Researcher: The binder covers a surface of a Toprim domain-containing protein where a helix, charged except for an exposed leucine, lies beside loops offering backbone groups, tyrosines and acidic side chains.

The target sequence is: MENECSDKVLIVEGVTDKRKVTQILNEKLEIICTNGTISITRLDELVDELTDKDVYILVDADESGEKLRKKLLREMPNASHLYIDRVYRQVADAPLHHLADVLSAGKIEVKRG

The starting minibinder, 91 residues long, is: MSRNARKILNALEQNIFYAERQIPILEAAAGLSPRLRELYRLYREMYRIASEAYERYREALARAPSEEGERRLEEVMRRLQRIMLRILDLR

The two are predicted to dock like this:
Amino acid sequence: MENECSDKVLIVEGVTDKRKVTQILNEKLEIICTNGTISITRLDELVDELTDKDVYILVDADESGEKLRKKLLREMPNASHLYIDRVYRQVADAPLHHLADVLSAGKIEVKRG
Amino acid sequence: MSRNARKILNALEQNIFYAERQIPILEAAAGLSPRLRELYRLYREMYRIASEAYERYREALARAPSEEGERRLEEVMRRLQRIMLRILDLR
Repeated sequence: MENECSDKVLIVEGVTDKRKVTQILNEKLEIICTNGTISITRLDELVDELTDKDVYILVDADESGEKLRKKLLREMPNASHLYIDRVYRQVADAPLHHLADVLSAGKIEVKRG
Repeated sequence: MSRNARKILNALEQNIFYAERQIPILEAAAGLSPRLRELYRLYREMYRIASEAYERYREALARAPSEEGERRLEEVMRRLQRIMLRILDLR
């Protein structure tokens, strides 16, 4: 599974988040799931793997998501941060139109149907 | 424009988008506590820094790469990183 995709990579917390984003994407985009707490080893691996990539961070609007964002922000200062409205708390629970607006503001192509 | 400059300008645009949504909420709440007042100040500073850099460099670097311009953008991102980390600590 060594296929190089586009220059864009989206980091999300879990598989349900990835699945929901995939429903609305209109371009090839690698999506990486951290699956909860990220280890120092895994974070170092991501930094190395993603050095030349256009990185986007989209995490839940809850305590665990904020902790992950903080770790990623420290190690990847040039990444683009995307935020869902805090009323939805989780990416998986955000309406598709809201998620589409968030991704589109980040210059990620989305379906508008 | 260089790929790095495009990446930074996109990140600035995201900071602007997010900050402008938070500022009116925090303006209404800033009097409630020193923590909320500091959050308001930090989001306003994030908005100002990101907007000024975006407006100053977007078109210029799209037309012609500039080592000075890219160095300035990287400095802006390090300033914004510190502000964003402080925001996350207070929230």

How do they meet?

Modeller: Binder helix 1 runs mainly along the loops, and helix 3 lies against that target helix. All structures and binding outcomes here are computed, not measured.

Researcher: The first candidate changes binder Asn10 to His, Gln81 to Met and Asp89 to Tyr. In helix 1, Asn10 hydrogen-bonds to target Tyr56, Ser80 and the Gly106 backbone. In helix 3, Gln81 bonds to the backbone of target Leu73 and Arg74, and Asp89 pairs with target Lys70. Do these edits leave binding unchanged?

Modeller: No, predicted binding drops sharply. No reliable complex emerges, so the loss of polar contacts is only a possible cause. The starting design stays the baseline, the best so far, on which each candidate is built.

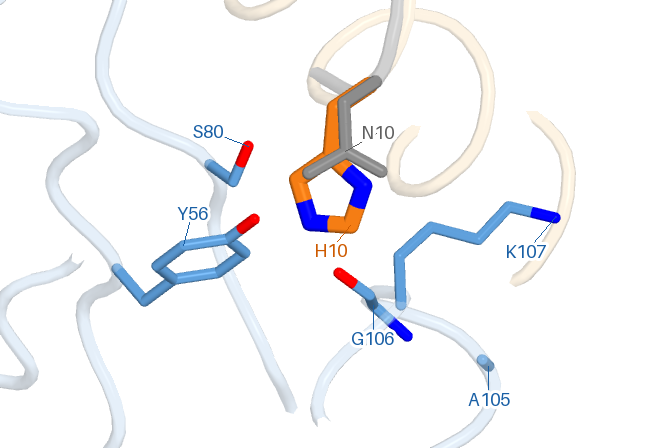
Asn10 to His is laid onto the earlier pose, with the old side chain gray, the new one orange, and target Tyr56, Ser80 and Gly106 blue. Throughout, dashed lines are the polar contacts of just the one model drawn; some don't hold up in repeat predictions, and the text doesn't count them.

Researcher: Take Phe17 to Asn, Leu85 to Phe and Leu88 to Ile. Phe17 in helix 1 touches target Ala105. In helix 3, Leu85 rests on target Lys70, Leu73 and Arg74, and Leu88 on target Arg69 and Lys70. How should this rank against the baseline?

Modeller: Below it, in the predictions. Phe85 and Ile88 keep those neighbours, but Asn17 only grazes the target. Despite some new contacts, binder Lys7 loses target Lys53 and Asp54, and Asn10 loses target Tyr56. Helix 1 may sit less well, though no single edit can be blamed.

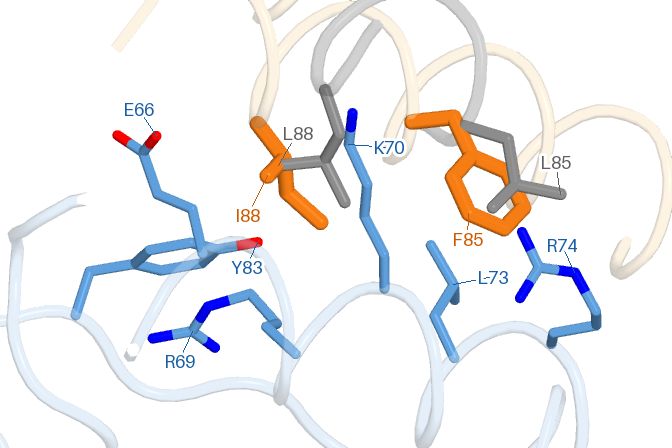
Leu88 to Ile and Leu85 to Phe appear with target Glu66, Arg69, Lys70, Leu73 and Arg74.

Researcher: Consider Gln14 to Trp, Tyr18 to Glu and Met77 to Phe. In helix 1, Gln14 meets target Leu82 and bonds to the Ala105 backbone, while Tyr18 lies against target Tyr83. Met77 in helix 3 brushes target Pro77 and Asn78. Does this bind more tightly?

Modeller: No, modelled binding is far weaker, and no dependable pose remains. Tryptophan may be too bulky to replace Gln14, but the edits cannot be separated here.

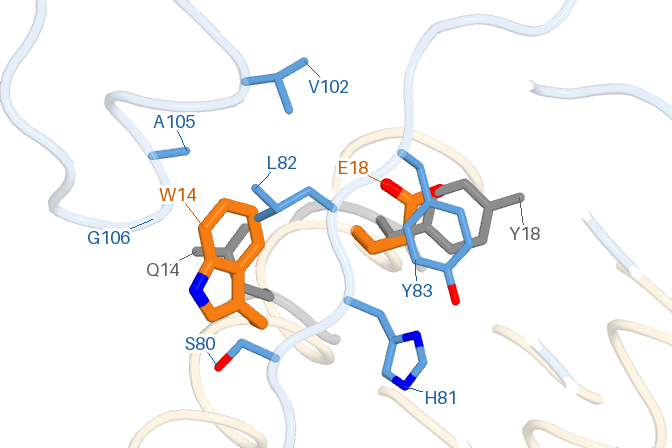
Gln14 to Trp and Tyr18 to Glu are shown near target Leu82, Tyr83 and Ala105.

Researcher: Binder Gln81 also rests against target Leu73 and Pro77 while making its backbone bonds. Would Gln81 to Arg alone hurt the grip?

Modeller: Yes, it is predicted to weaken it greatly. Arg81 still touches target Leu73, but the backbone bonds and Pro77 contact vanish. Arginine is probably too long to place its donors where the glutamine amide fits.

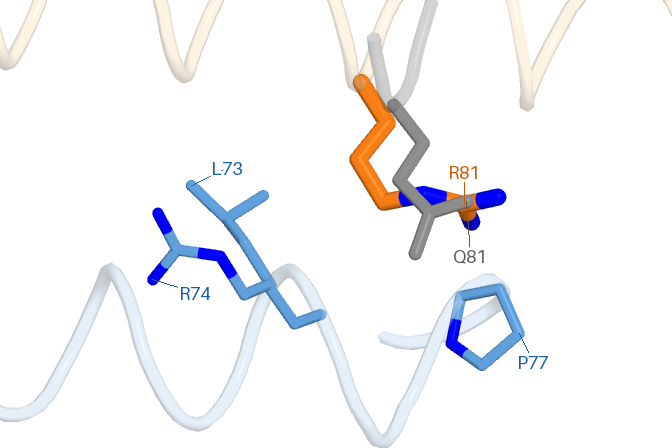
Gln81 to Arg is drawn with target Leu73, Arg74 and Pro77.

Researcher: Leu88 to Tyr replaces the binder leucine over target Arg69 and Lys70. True or false: this no longer binds as well as the baseline.

Modeller: True, it is expected to bind less well. Tyr88 touches target Arg69 and Leu73 and hydrogen-bonds to Tyr83, but leaves Lys70. Binder Lys7 and Gln14 lose contacts too, so the new bond may not repay the disturbed fit.

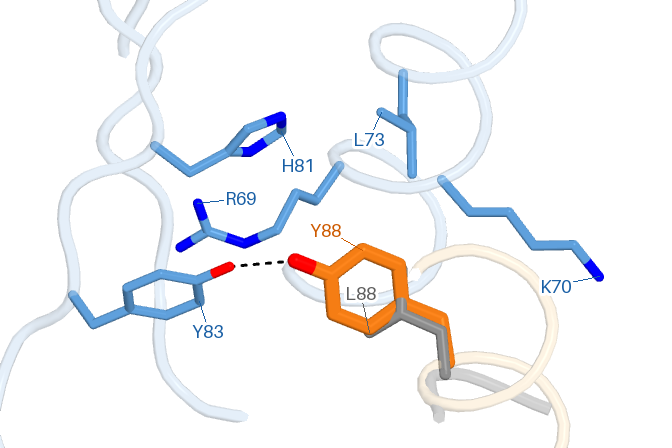
Leu88 to Tyr sits among target Arg69, Lys70, Leu73 and Tyr83.

Researcher: How does binding shift, if at all, with Arg3 to Gln, Tyr18 to Ala and Leu85 to Tyr? Arg3, early in helix 1, forms a salt bridge with target Asp7 and bonds to the Asp52 backbone. Tyr18 covers target Tyr83, and Leu85 meets the target helix.

Modeller: The prediction shifts steeply downward, with no trustworthy placement of the binder. Lost charge pairing, lost aromatic contact or crowding at position 85 could each contribute.

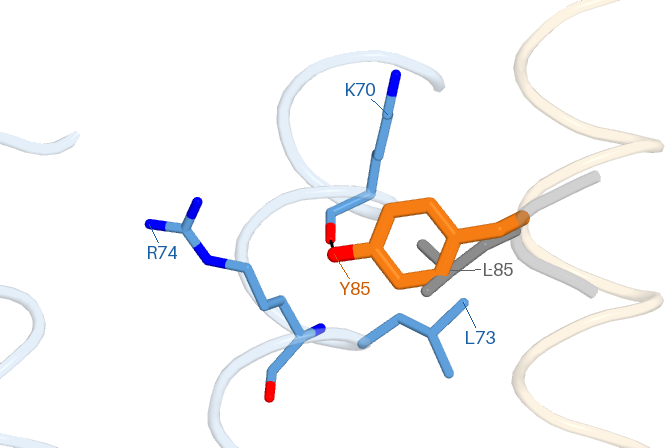
Leu85 to Tyr is shown against target Lys70, Leu73 and Arg74.

Researcher: Do Asn10 to Arg, Tyr18 to Met and Asp89 to Trp leave binding unchanged? They replace the binder's hydrogen bonds around target Tyr56, its contact with Tyr83 and its salt bridge to Lys70.

Modeller: No, computed binding falls a long way, and the binder's position becomes uncertain. Arginine might not fit the space asparagine occupies, though the other edits could matter as much.

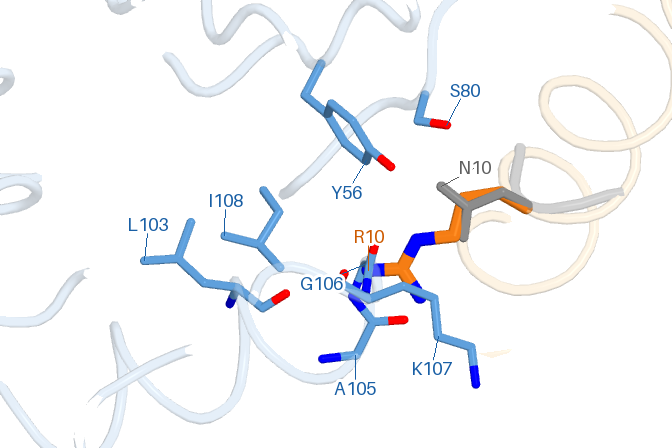
Asn10 to Arg is overlaid on the earlier pose near target Tyr56, Ser80 and Gly106.

Researcher: Where does a candidate with Asn4 to Arg, Asn10 to Glu and Leu85 to Met rank? Asn4 in helix 1 skims target Asn78, Asn10 links target Tyr56, Ser80 and Gly106, and Leu85 sits by target Leu73.

Modeller: Far below the baseline in predicted binding, with no clear interface to inspect. Every candidate replacing Asn10 has fared badly, which suggests that its small amide matters, but each carries other edits.

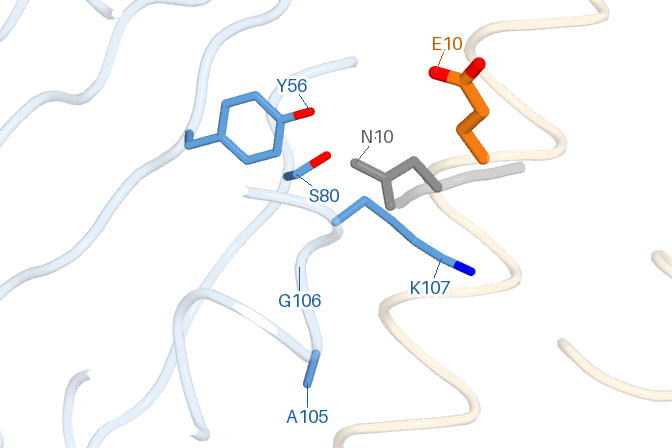
Asn10 to Glu appears beside target Tyr56, Ser80 and Gly106.

Researcher: The binder's terminal Arg91 forms a salt bridge with target Glu66 and lies near target Arg86. Does Arg91 to Gln bind more tightly?

Modeller: Yes, it is predicted to. Gln91 hydrogen-bonds to target Glu66, so the neutral amide likely keeps a polar contact while removing repulsion from Arg86. This becomes the baseline.

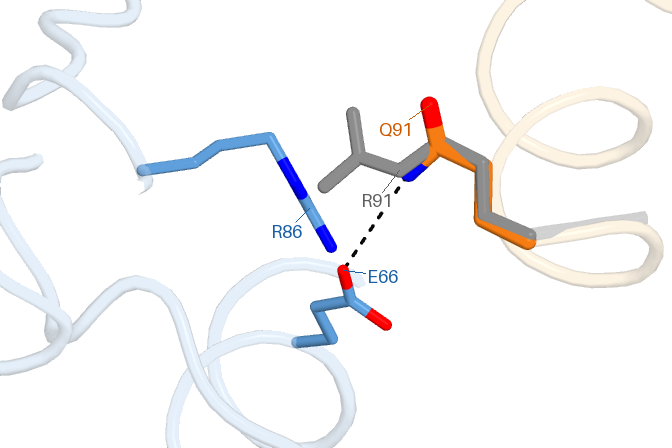
Arg91 to Gln is drawn with target Glu66 and Arg86.

Researcher: Would Glu13 to Arg, Met84 to Phe and Leu88 to Phe hurt the grip? Glu13 in helix 1 pairs with target Lys107. In helix 3, Met84 contacts target Leu73 and His81, and Leu88 target Glu66, Arg69 and Lys70.

Modeller: Yes, the modelled grip is much weaker, and no convincing complex forms. Plausibly the reversed charge repels target Lys107, or the rigid rings crowd the target helix.

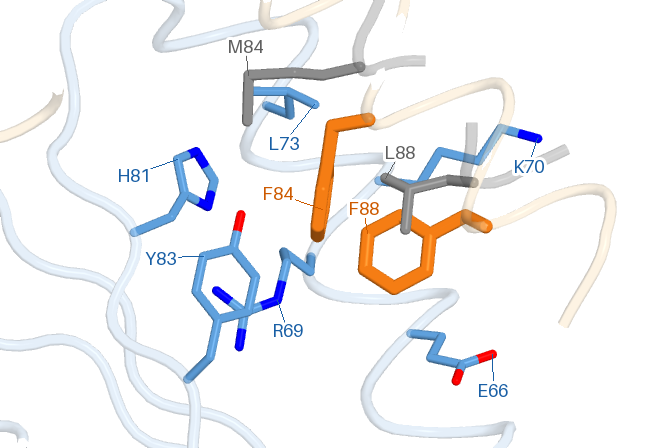
Leu88 to Phe and Met84 to Phe appear with target Arg69, Lys70, Leu73 and His81.

Researcher: Gln81 to Asn shortens the binder amide that bonds to the backbone of target Leu73 and Arg74. True or false: binding suffers.

Modeller: False, it is predicted to bind about as well. Asn81 still touches target Leu73 and bonds to the Pro77 backbone instead, while contacts elsewhere come and go. Unlike arginine, it finds a backbone partner, which may explain the tolerance. The baseline keeps Gln81.

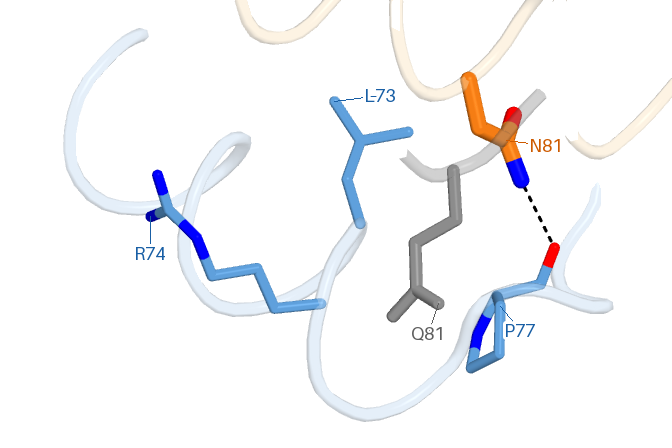
Gln81 to Asn is shown beside target Leu73, Arg74 and Pro77.

Researcher: How does binding shift with Phe17 to Val, which replaces the binder ring touching target Ala105?

Modeller: The prediction hardly moves. Val17 has no lasting contact with the target, so the ring's contact appears to contribute little. The edit is not carried forward.

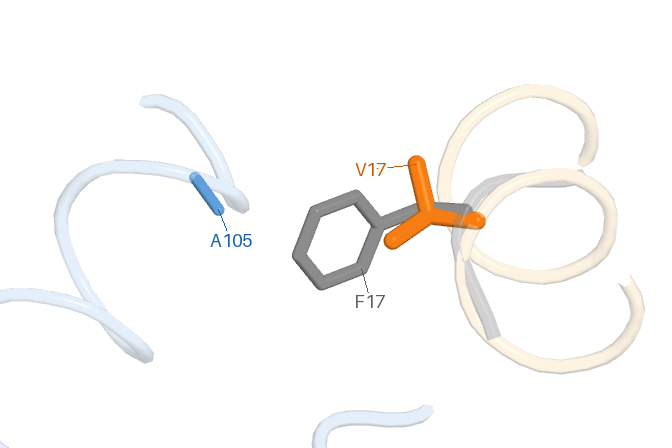
Phe17 to Val is drawn with target Ala105.

Researcher: Binder Ile8, in helix 1, leans on target Asn78. Does Ile8 to Thr leave binding unchanged?

Modeller: No, predicted binding goes down. Thr8 only just reaches target Asn78, and binder Gln81 loses target Pro77, although Lys7 and Asn10 gain hydrogen bonds. The smaller, more polar side chain probably covers this loop less well.

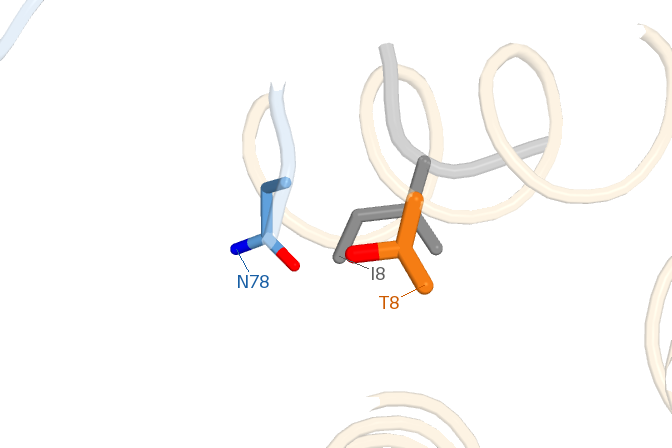
Ile8 to Thr appears next to target Asn78.

Researcher: In this baseline, binder Arg3 forms salt bridges with target Asp7 and Asp54. How does Arg3 to Asn rank?

Modeller: About level in computed binding. Asn3 merely brushes target Asp52, while binder Lys7 regains a bond to the target Lys53 backbone. Salt bridges at an interface's edge often add little because water competes for the charges, which may apply here. Arg3 stays.

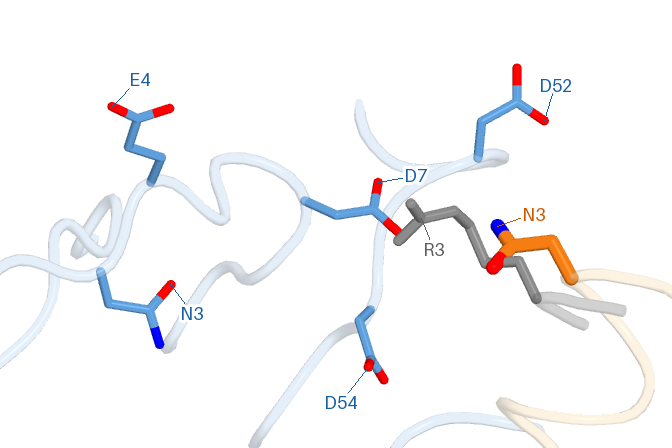
Binder Arg3 to Asn is shown near target Asp7, Asp52 and Asp54.

Researcher: Binder Leu85 nestles among target Lys70, Leu73 and Arg74. Does Leu85 to Ala bind more tightly?

Modeller: No, predicted binding is far weaker, and this edit alone leaves no credible pose. Leucine probably supplies essential nonpolar contact with target Leu73 and the hydrocarbon stems of its charged neighbours, which a methyl group cannot match.

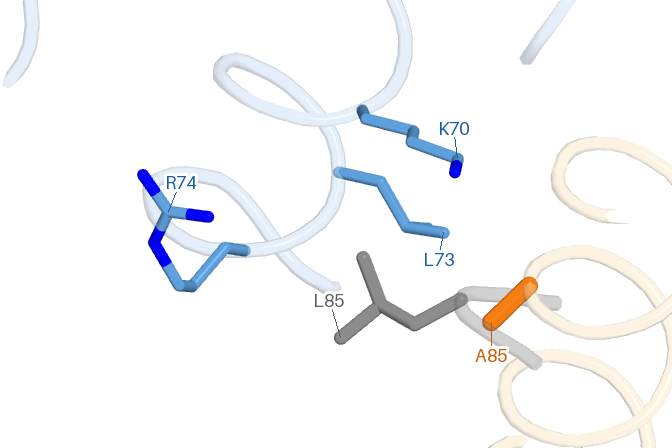
Leu85 to Ala is drawn among target Lys70, Leu73 and Arg74.

Researcher: Would Tyr18 to Glu, Arg58 to Ala and Val76 to Ala hurt the grip? Tyr18 lies on target Tyr83, while Arg58 in helix 2 and Val76 in helix 3 have no regular target partner.

Modeller: No, they are predicted to improve it, and all three enter the baseline. Glu18 still touches target Tyr83, and neither alanine engages the target. The negative charge may suit nearby target Arg86, but the contacts do not explain the gain, and no edit is isolated.

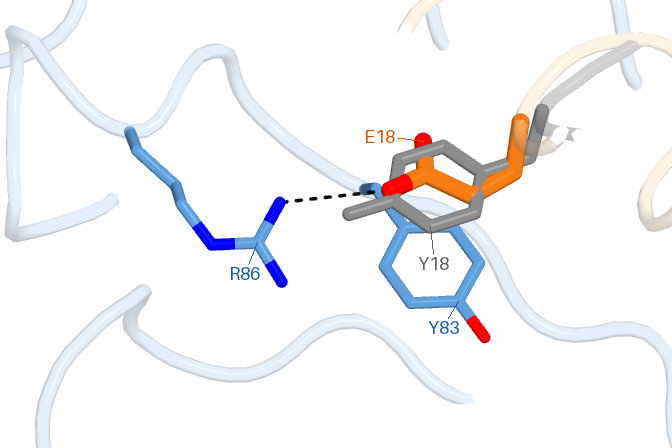
Tyr18 to Glu appears with target Tyr83 and Arg86.

Researcher: Take Phe17 to Val, Glu20 to Arg and Gln81 to Asn. Phe17 touches target Ala105, Glu20 in helix 1 has no stable target contact, and Gln81 bonds to the backbone of target Leu73 and Arg74. True or false: this binds less well.

Modeller: True, according to the prediction. Val17 and Arg20 hold no lasting target contact, and Asn81 again switches to the target Pro77 backbone. Two of these edits are neutral alone on the earlier baseline, so the charge reversal or accumulated small costs might be responsible.

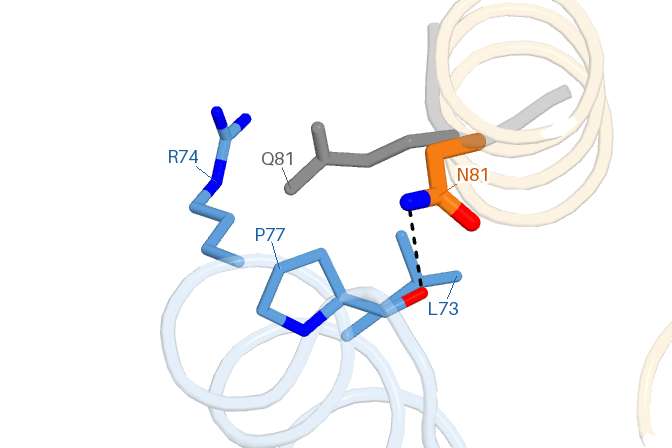
Gln81 to Asn is drawn against target Leu73, Arg74 and Pro77.

Researcher: Which design is best overall?

Modeller: The one carrying Tyr18 to Glu, Arg58 to Ala, Val76 to Ala and Arg91 to Gln, predicted to bind far better than the start. In its confidently modelled interface, binder Gln22 and Gln91 hydrogen-bond to target Arg86.

Its sequence is: MSRNARKILNALEQNIFEAERQIPILEAAAGLSPRLRELYRLYREMYRIASEAYERYAEALARAPSEEGERRLEEAMRRLQRIMLRILDLQ

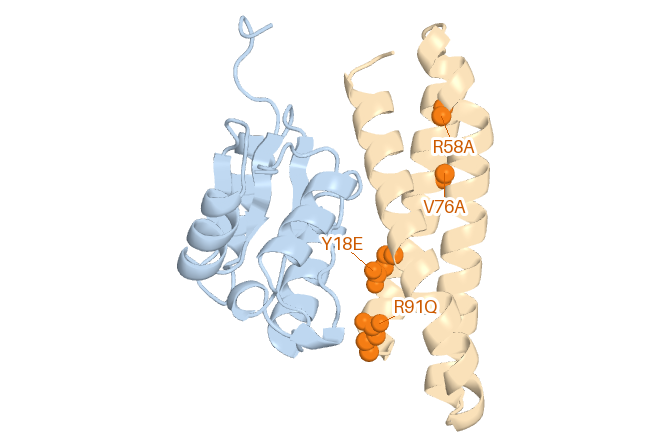
The whole final complex shows the target in pale blue, the binder in pale orange and side chains differing from the start as orange spheres.

Researcher: What does this target want from a binder?

Modeller: The predictions favor aliphatic side chains against the target helix, above all binder Leu85, with Leu88 and probably Met84 alongside. They favor an amide at binder position 81 to bond with the target backbone, isoleucine over threonine at 8, and neutral glutamine over arginine at 91, near target Arg86. Glutamate fits at 18. Binder Asn10, Glu13, Gln14 and Asp89 make polar contacts that seem worth keeping, though that evidence comes only from combined edits. Positions 3 and 17 each tolerate a smaller residue. The predictions argue against alanine at 85, arginine at 81, tyrosine at 88, and replacing several interface residues at once.